Student: A lone histidine sits in the site on this target, a putative SAM-dependent methyltransferase from Geobacter. What surrounds it?

Tutor: Mostly helices, with nonpolar side chains bordered by charged ones.

Student: The target sequence is MIPIVDSRIGAYLDGLLPEADPVVAAMEQIARERNIPIVDRQTGRLLYLLARIKQPQLVVVPGDGLGCASWWFARAISISSRVVMIDPDRDNVEHARRMLHDNGLIDRVELQVGDPLGIAAGQRDIDILFMDCDVFNGADVLERMNRCLAKNALLIAVNALRRGSVAESHEDPETAALREFNHHLSRRRDFFTTIVPVGNGVLLGYRLS

The starting minibinder is GVTEKEMQEILKELLRKAKEAEEEKSLEKTRAVIKEYKEKAGEKDERFGRTVEIFGDWEEWQHEKLLEKEAAQ

How are mutations judged?

Tutor: Each candidate is compared with the template, the best design so far. Structures and mutation effects alike come from a model's predictions, not from measurements. Mutated positions are always the binder's, and the partners they touch are the target's.

Student: What about F to L at position 55? In the binder's third helix, F55 rests against Q29 and I30.

Tutor: That is predicted to weaken binding greatly, and the model cannot place the binder reliably. Leucine may be too small to cover the surface the ring does.

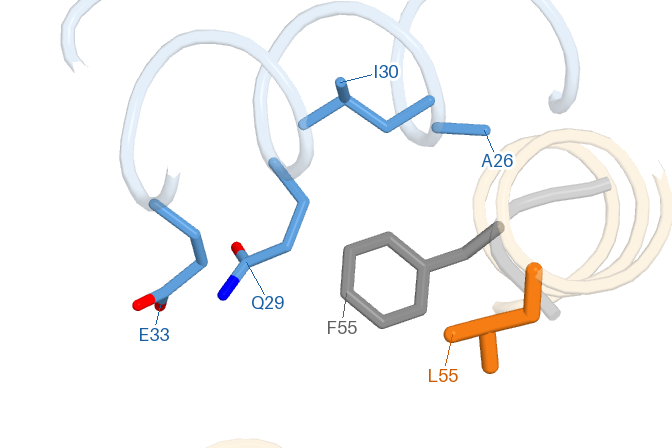
F to L at position 55, overlaid on the earlier pose near A26, Q29, I30 and E33, with the old side chain gray, the new orange and target residues blue. Throughout, dashed lines are the polar contacts of just the one model drawn; some don't hold up in repeat predictions, and the text doesn't count them.

Student: Suppose we combine E to W at position 4, L to Q at 15, R to Y at 47 and I to M at 54. E4 pairs with R41, L15 touches E33, R47 pairs with E19, and I54 meets P22, V23 and A26.

Tutor: Expect sharply reduced affinity, with no dependable pose. Losing two salt bridges could matter, but no single mutation can be blamed.

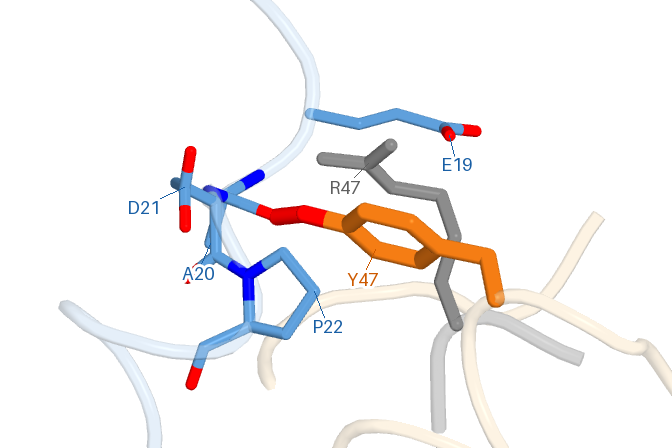
R to Y at position 47, near E19, A20, D21 and P22.

Student: And E to Y at position 4, R to F at both 47 and 50, and E to F at 59? Besides the E4 and R47 bridges, R50 touches P22 and E59 pairs with R34.

Tutor: Predicted binding is about level, so the template stays. The binder shifts: Y4 hydrogen-bonds to E19 and E28, F47 meets P22, V23 and N103, F59 meets I30 and R34, and F50 has no stable partner. New packing perhaps offsets the lost bridges.

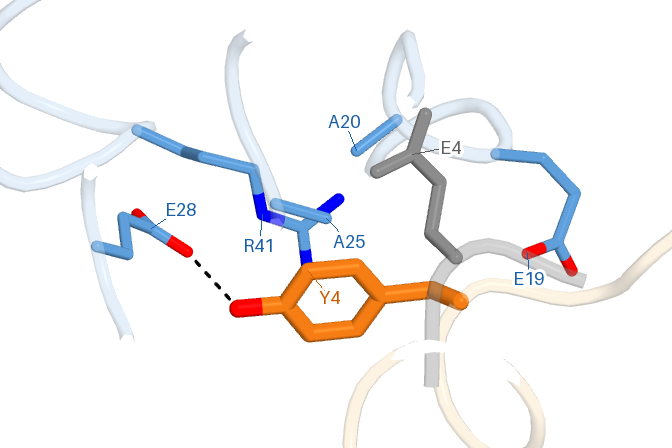
E to Y at position 4, with the old binder overlaid on the new pose, near E19, A20, E28 and R41.

Student: What does R to K at position 16 do? This first-helix arginine has no lasting partner.

Tutor: It is predicted to strengthen binding greatly, and becomes the template. K16 has no partner either, so its contacts don't explain the gain. The binder does move, with E4 gaining hydrogen bonds to E19 and A20 while Q8 leaves the target's Q29 and R32.

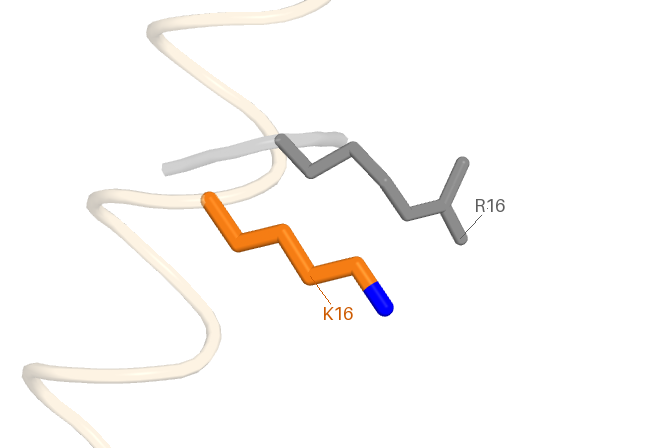
R to K at position 16, with no target residue close enough to draw.

Student: How about R to K at position 47? R47 now pairs with D21 and hydrogen-bonds to N103, with R75 nearby.

Tutor: This is expected to enhance affinity and is carried forward. Lysine keeps both bonds, adds contact with P22 and no longer sits near R75, which plausibly relieves repulsion between positive charges.

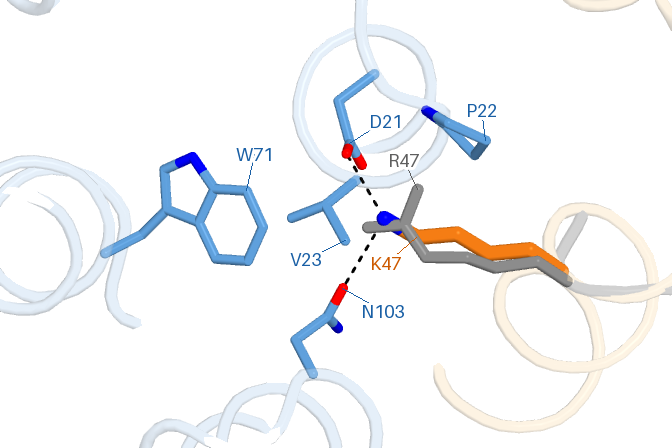
R to K at position 47, near D21, P22 and N103.

Student: Take E to I at position 4, E to D at 22, R to T at 50 and E to D at 59. E4 bonds to E19, A20 and R41, E22 and E59 pair with R34, and R50 pairs with D102.

Tutor: Binding is predicted to weaken severely, and no trustworthy pose emerges. Two charges vanish and two acids shorten, so several salt bridges may fail together.

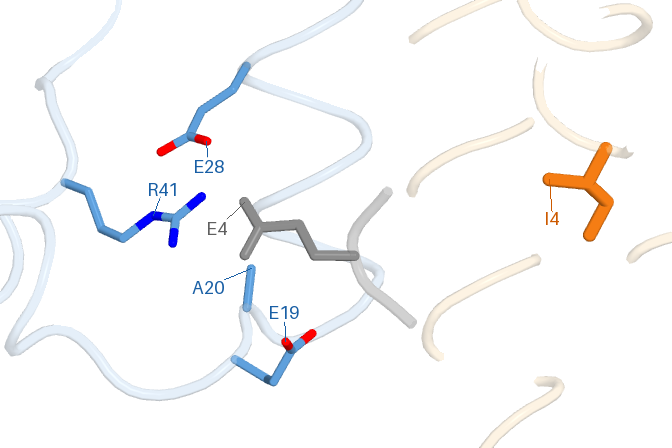
E to I at position 4, overlaid on the earlier pose near E19, A20, E28 and R41.

Student: What of K to R at position 65? In the third helix, K65 bridges to D89 and D91.

Tutor: Expected affinity hardly moves, and it isn't kept. Arginine pairs with D91 alone but also lies against it, apparently an even trade.

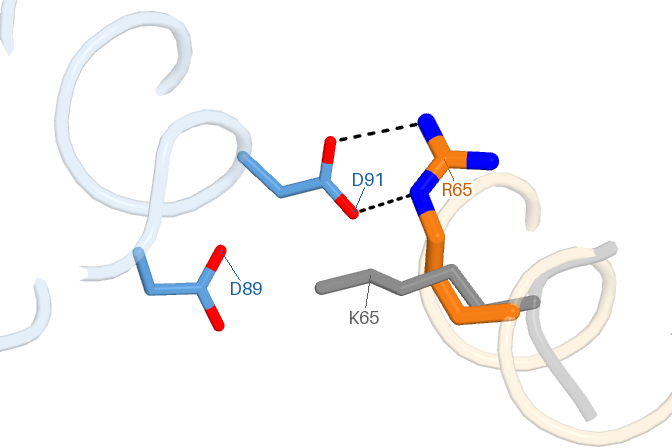
K to R at position 65, beside D89 and D91.

Student: Suppose that same mutation joins L to F at position 14, E to L at 59 and W to R at 61. L14 has no stable partner, E59 pairs with R34, and W61 lies on D91 and E94.

Tutor: Together they are predicted to strengthen binding, and all four enter the template. R61 pairs with D91, and R65 with D89 and D91. L59 only grazes R34, F14 has no partner, and the binder's T51 reaches M99. Extra positive charge plausibly suits this acidic patch, though no mutation can be credited alone.

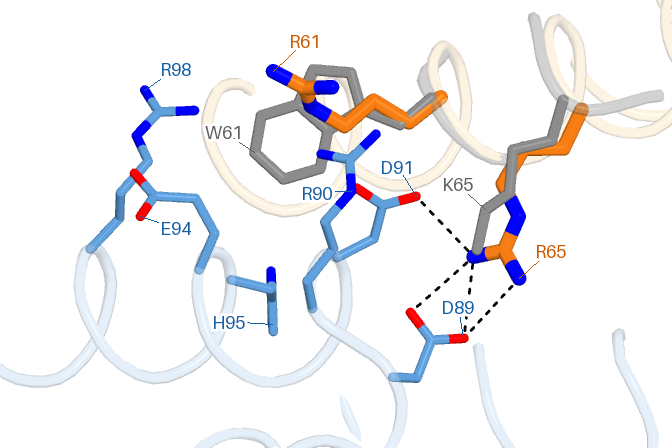
W to R at position 61 and K to R at 65, near D89, D91 and E94.

Student: And K to N at position 12, where the lysine leans on Q29?

Tutor: Predicted affinity is essentially unchanged, so the template stands. N12 loses Q29, and the binder's T51 and F55 lose M99, suggesting those contacts are individually modest.

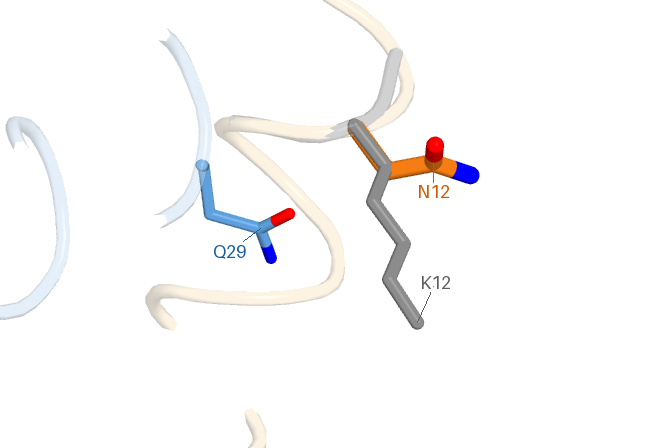
K to N at position 12, near Q29.

Student: What happens with W to T at position 58? W58 touches I36, L66, D91 and the histidine, H95, and hydrogen-bonds to N92.

Tutor: Affinity is expected to fall. Threonine touches and hydrogen-bonds to H95 but reaches none of the others, probably leaving empty the space that the large ring fills.

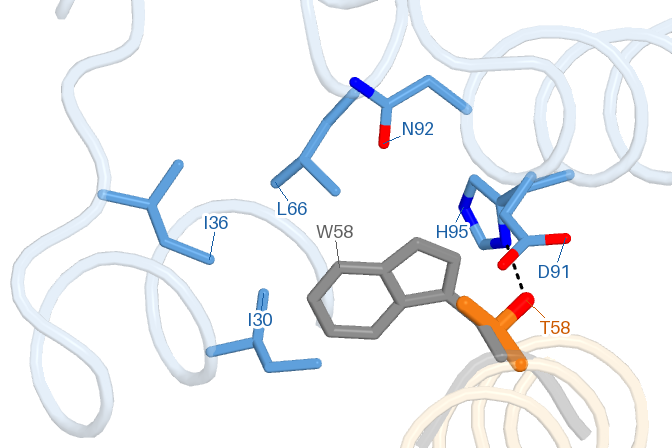
W to T at position 58, among I36, L66, D91, N92 and H95.

Student: How does L to M at position 59 fare? L59 just brushes R34.

Tutor: It makes little difference to predicted binding and isn't adopted. Methionine lies more fully against R34, but that contact seems to add little.

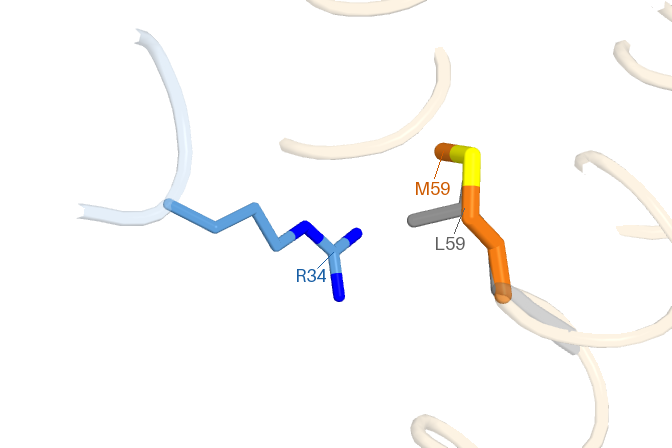
L to M at position 59, beside R34.

Student: Consider E to V at position 4. This first-helix glutamate bonds to E19, A20 and R41, though it lies near the negative E28.

Tutor: The mutation is predicted to weaken binding. Valine only touches E19. A long side chain able to hydrogen-bond seems preferable, which would also fit tyrosine being tolerated in an earlier combination.

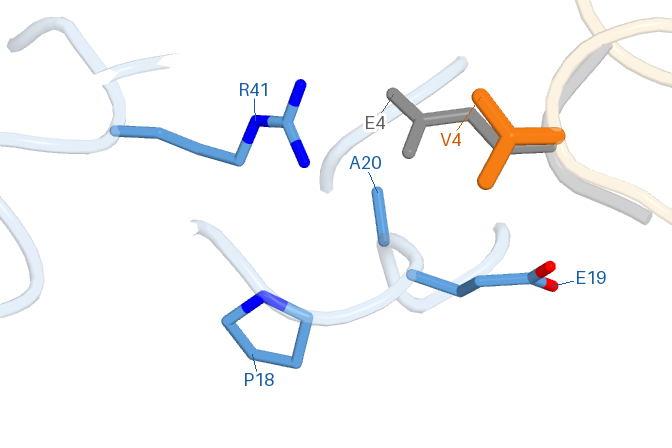
E to V at position 4, near E19, A20 and R41.

Student: What about E to Q at position 22, F to Q at 48, I to M at 54 and F to V at 55? E22 pairs with R34, F48 touches P22, I54 meets R98, M99 and D102, and F55 spans A26, M27, I30, H95 and M99.

Tutor: A large drop in affinity is expected. Q22 scarcely reaches R34, Q48 loses its partner, M54 trades D102 for H95, and V55 keeps only I30. Shrinking F55 is a likely contributor, given the leucine result.

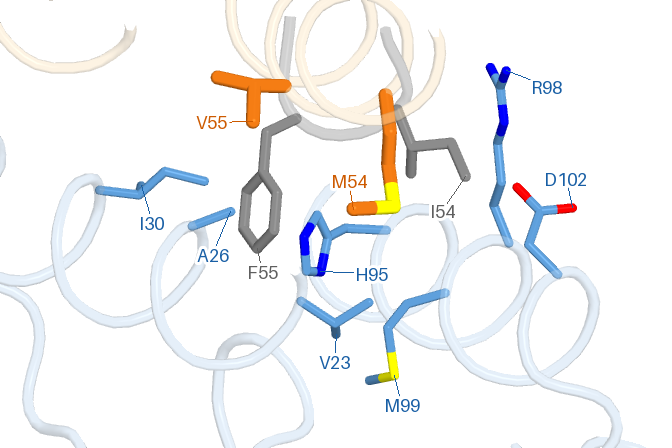
F to V at position 55 and I to M at 54, near A26, I30, H95, R98 and M99.

Student: In the first helix, take M to V at position 7, K to G at 12, L to K at 15 and E to K at 22. M7 touches P22 and A25, K12 touches Q29, L15 meets Q29, I30 and E33, and E22 pairs with R34.

Tutor: These are predicted to weaken binding drastically, leaving the pose uncertain. Glycine may loosen the helix and K22 could repel R34, but the causes can't be separated.

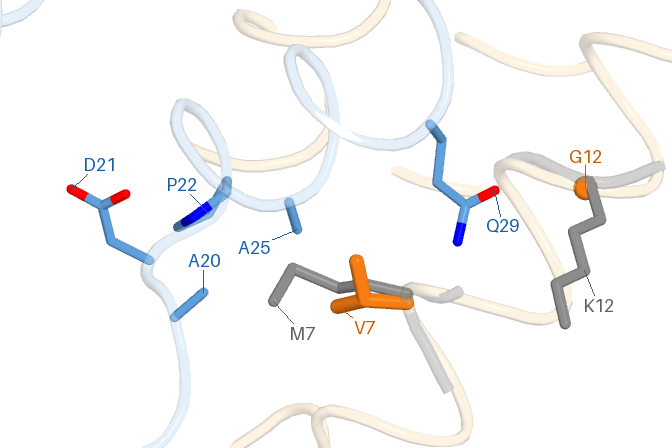
M to V at position 7 and K to G at 12, overlaid on the earlier pose near P22, A25 and Q29.

Student: And L to S at position 11, K to N at 12, D to E at 57 and W to V at 58? L11 covers A25, A26 and Q29, K12 touches Q29, D57 pairs with R98, and W58 sits by H95 and its neighbours.

Tutor: Expected affinity falls steeply. N12 hydrogen-bonds to Q29 and E57 retains R98, but S11 keeps only Q29 and V58 only H95. Lost nonpolar packing is the likeliest cause, echoing threonine at 58.

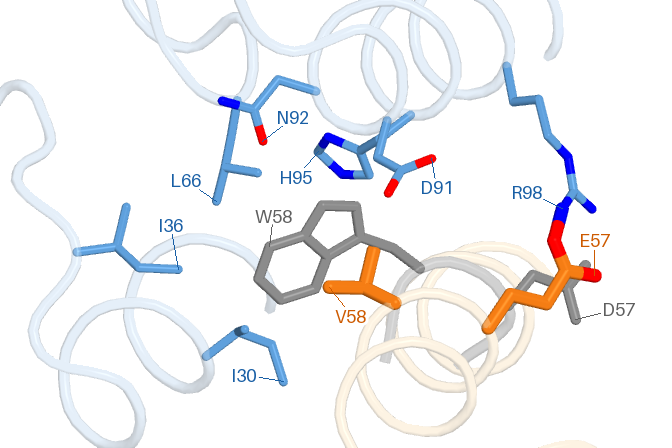
W to V at position 58 and D to E at 57, near I36, L66, H95 and R98.

Student: Suppose we make L to R at position 11, R to Q at 50, L to F at 59 and R to H at 61. L11 covers A25, A26 and Q29, R50 pairs with D102, L59 skims R34, and R61 pairs with D91.

Tutor: Much weaker binding is predicted. The binder shifts, leaving R11 near the positive R32, Q50 on P22, H61 on R98 and F59 without a partner. Added repulsion and two lost bridges may all contribute.

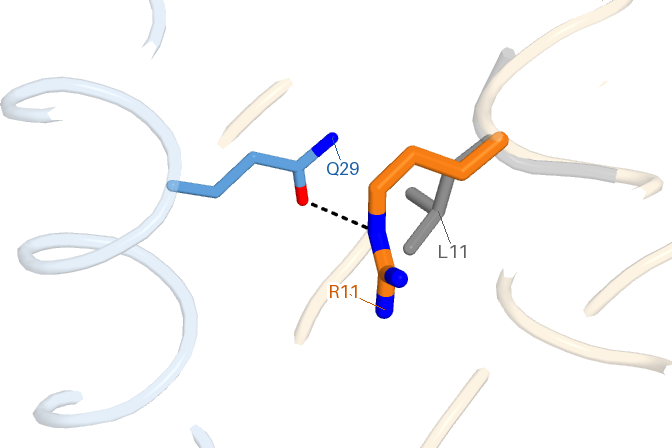
L to R at position 11, with the old binder overlaid on the new pose, near Q29.

Student: What does Q to K at position 62 do? Q62 lightly touches D91.

Tutor: Predicted binding holds steady, and the template remains. K62 pairs with D89 while the binder's R65 loses it, so one bridge seems merely to replace another.

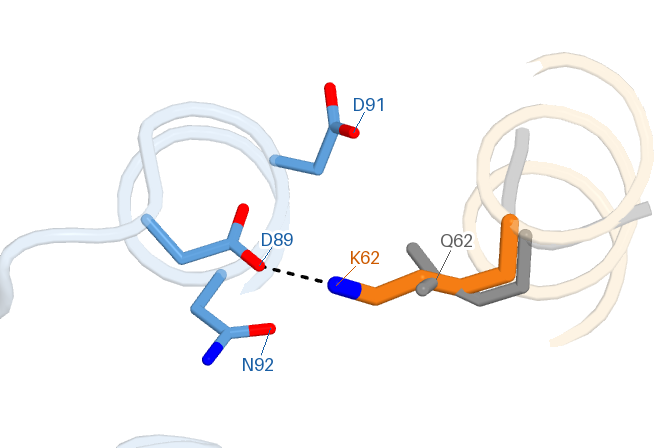
Q to K at position 62, near D89, D91 and N92.

Student: And A to E at position 32, a second-helix residue with no stable partner?

Tutor: No real change in affinity is expected, and it isn't kept. Glutamate finds no partner either, presumably being too far from the target.

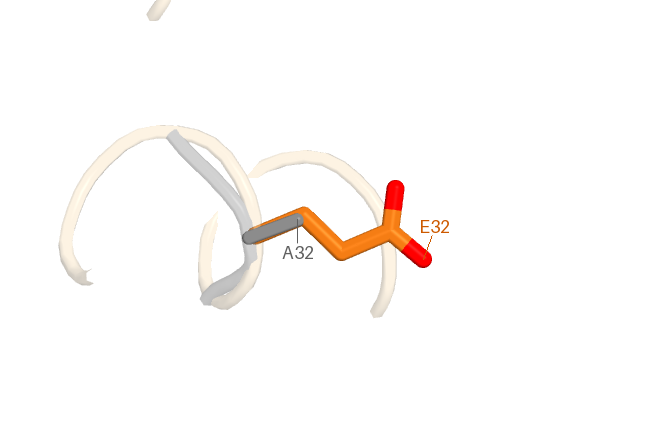
A to E at position 32, with no target residue close enough to draw.

Student: Which design comes out best?

Tutor: The one carrying F14, K16, K47, L59, R61 and R65. It has a confidently modelled interface and is predicted to bind far more strongly than the start.

Its sequence is GVTEKEMQEILKEFLKKAKEAEEEKSLEKTRAVIKEYKEKAGEKDEKFGRTVEIFGDWLERQHERLLEKEAAQ

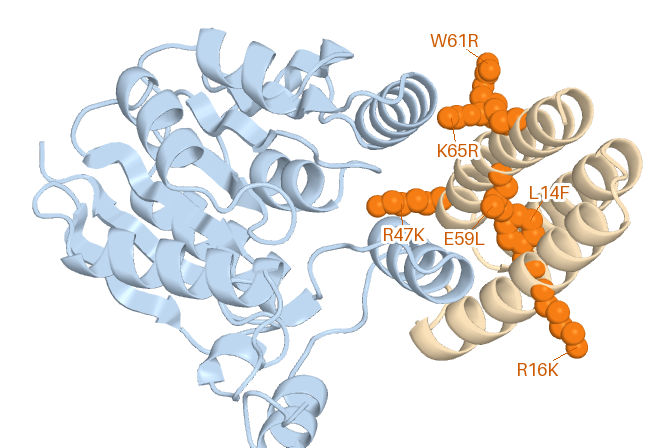
The final complex, with the target pale blue, the binder pale orange and side chains that differ from the start as orange spheres.

Student: So what does this target want from a binder?

Tutor: The predictions favor large aromatics on either side of the target's H95: F55 over A26, M27 and I30, and W58 against I36 and L66. At the edges they favor E4 bonding to the target's E19, A20 and R41, and lysine at 47 facing D21. Lysine at 16 is preferred too, for unclear reasons.

Evidence from combined mutations also favors nonpolar residues at binder positions 7, 11 and 15 along the target's P22 to I30 stretch, an acid at 22 for R34, and positive charges at 50, 61 and 65 for D102, D91 and D89. Positions 12, 32, 59 and 62 tolerate the single changes tried. Avoid shrinking 55 or 58, putting a short nonpolar residue at 4, or placing positive charges beside the target's arginines.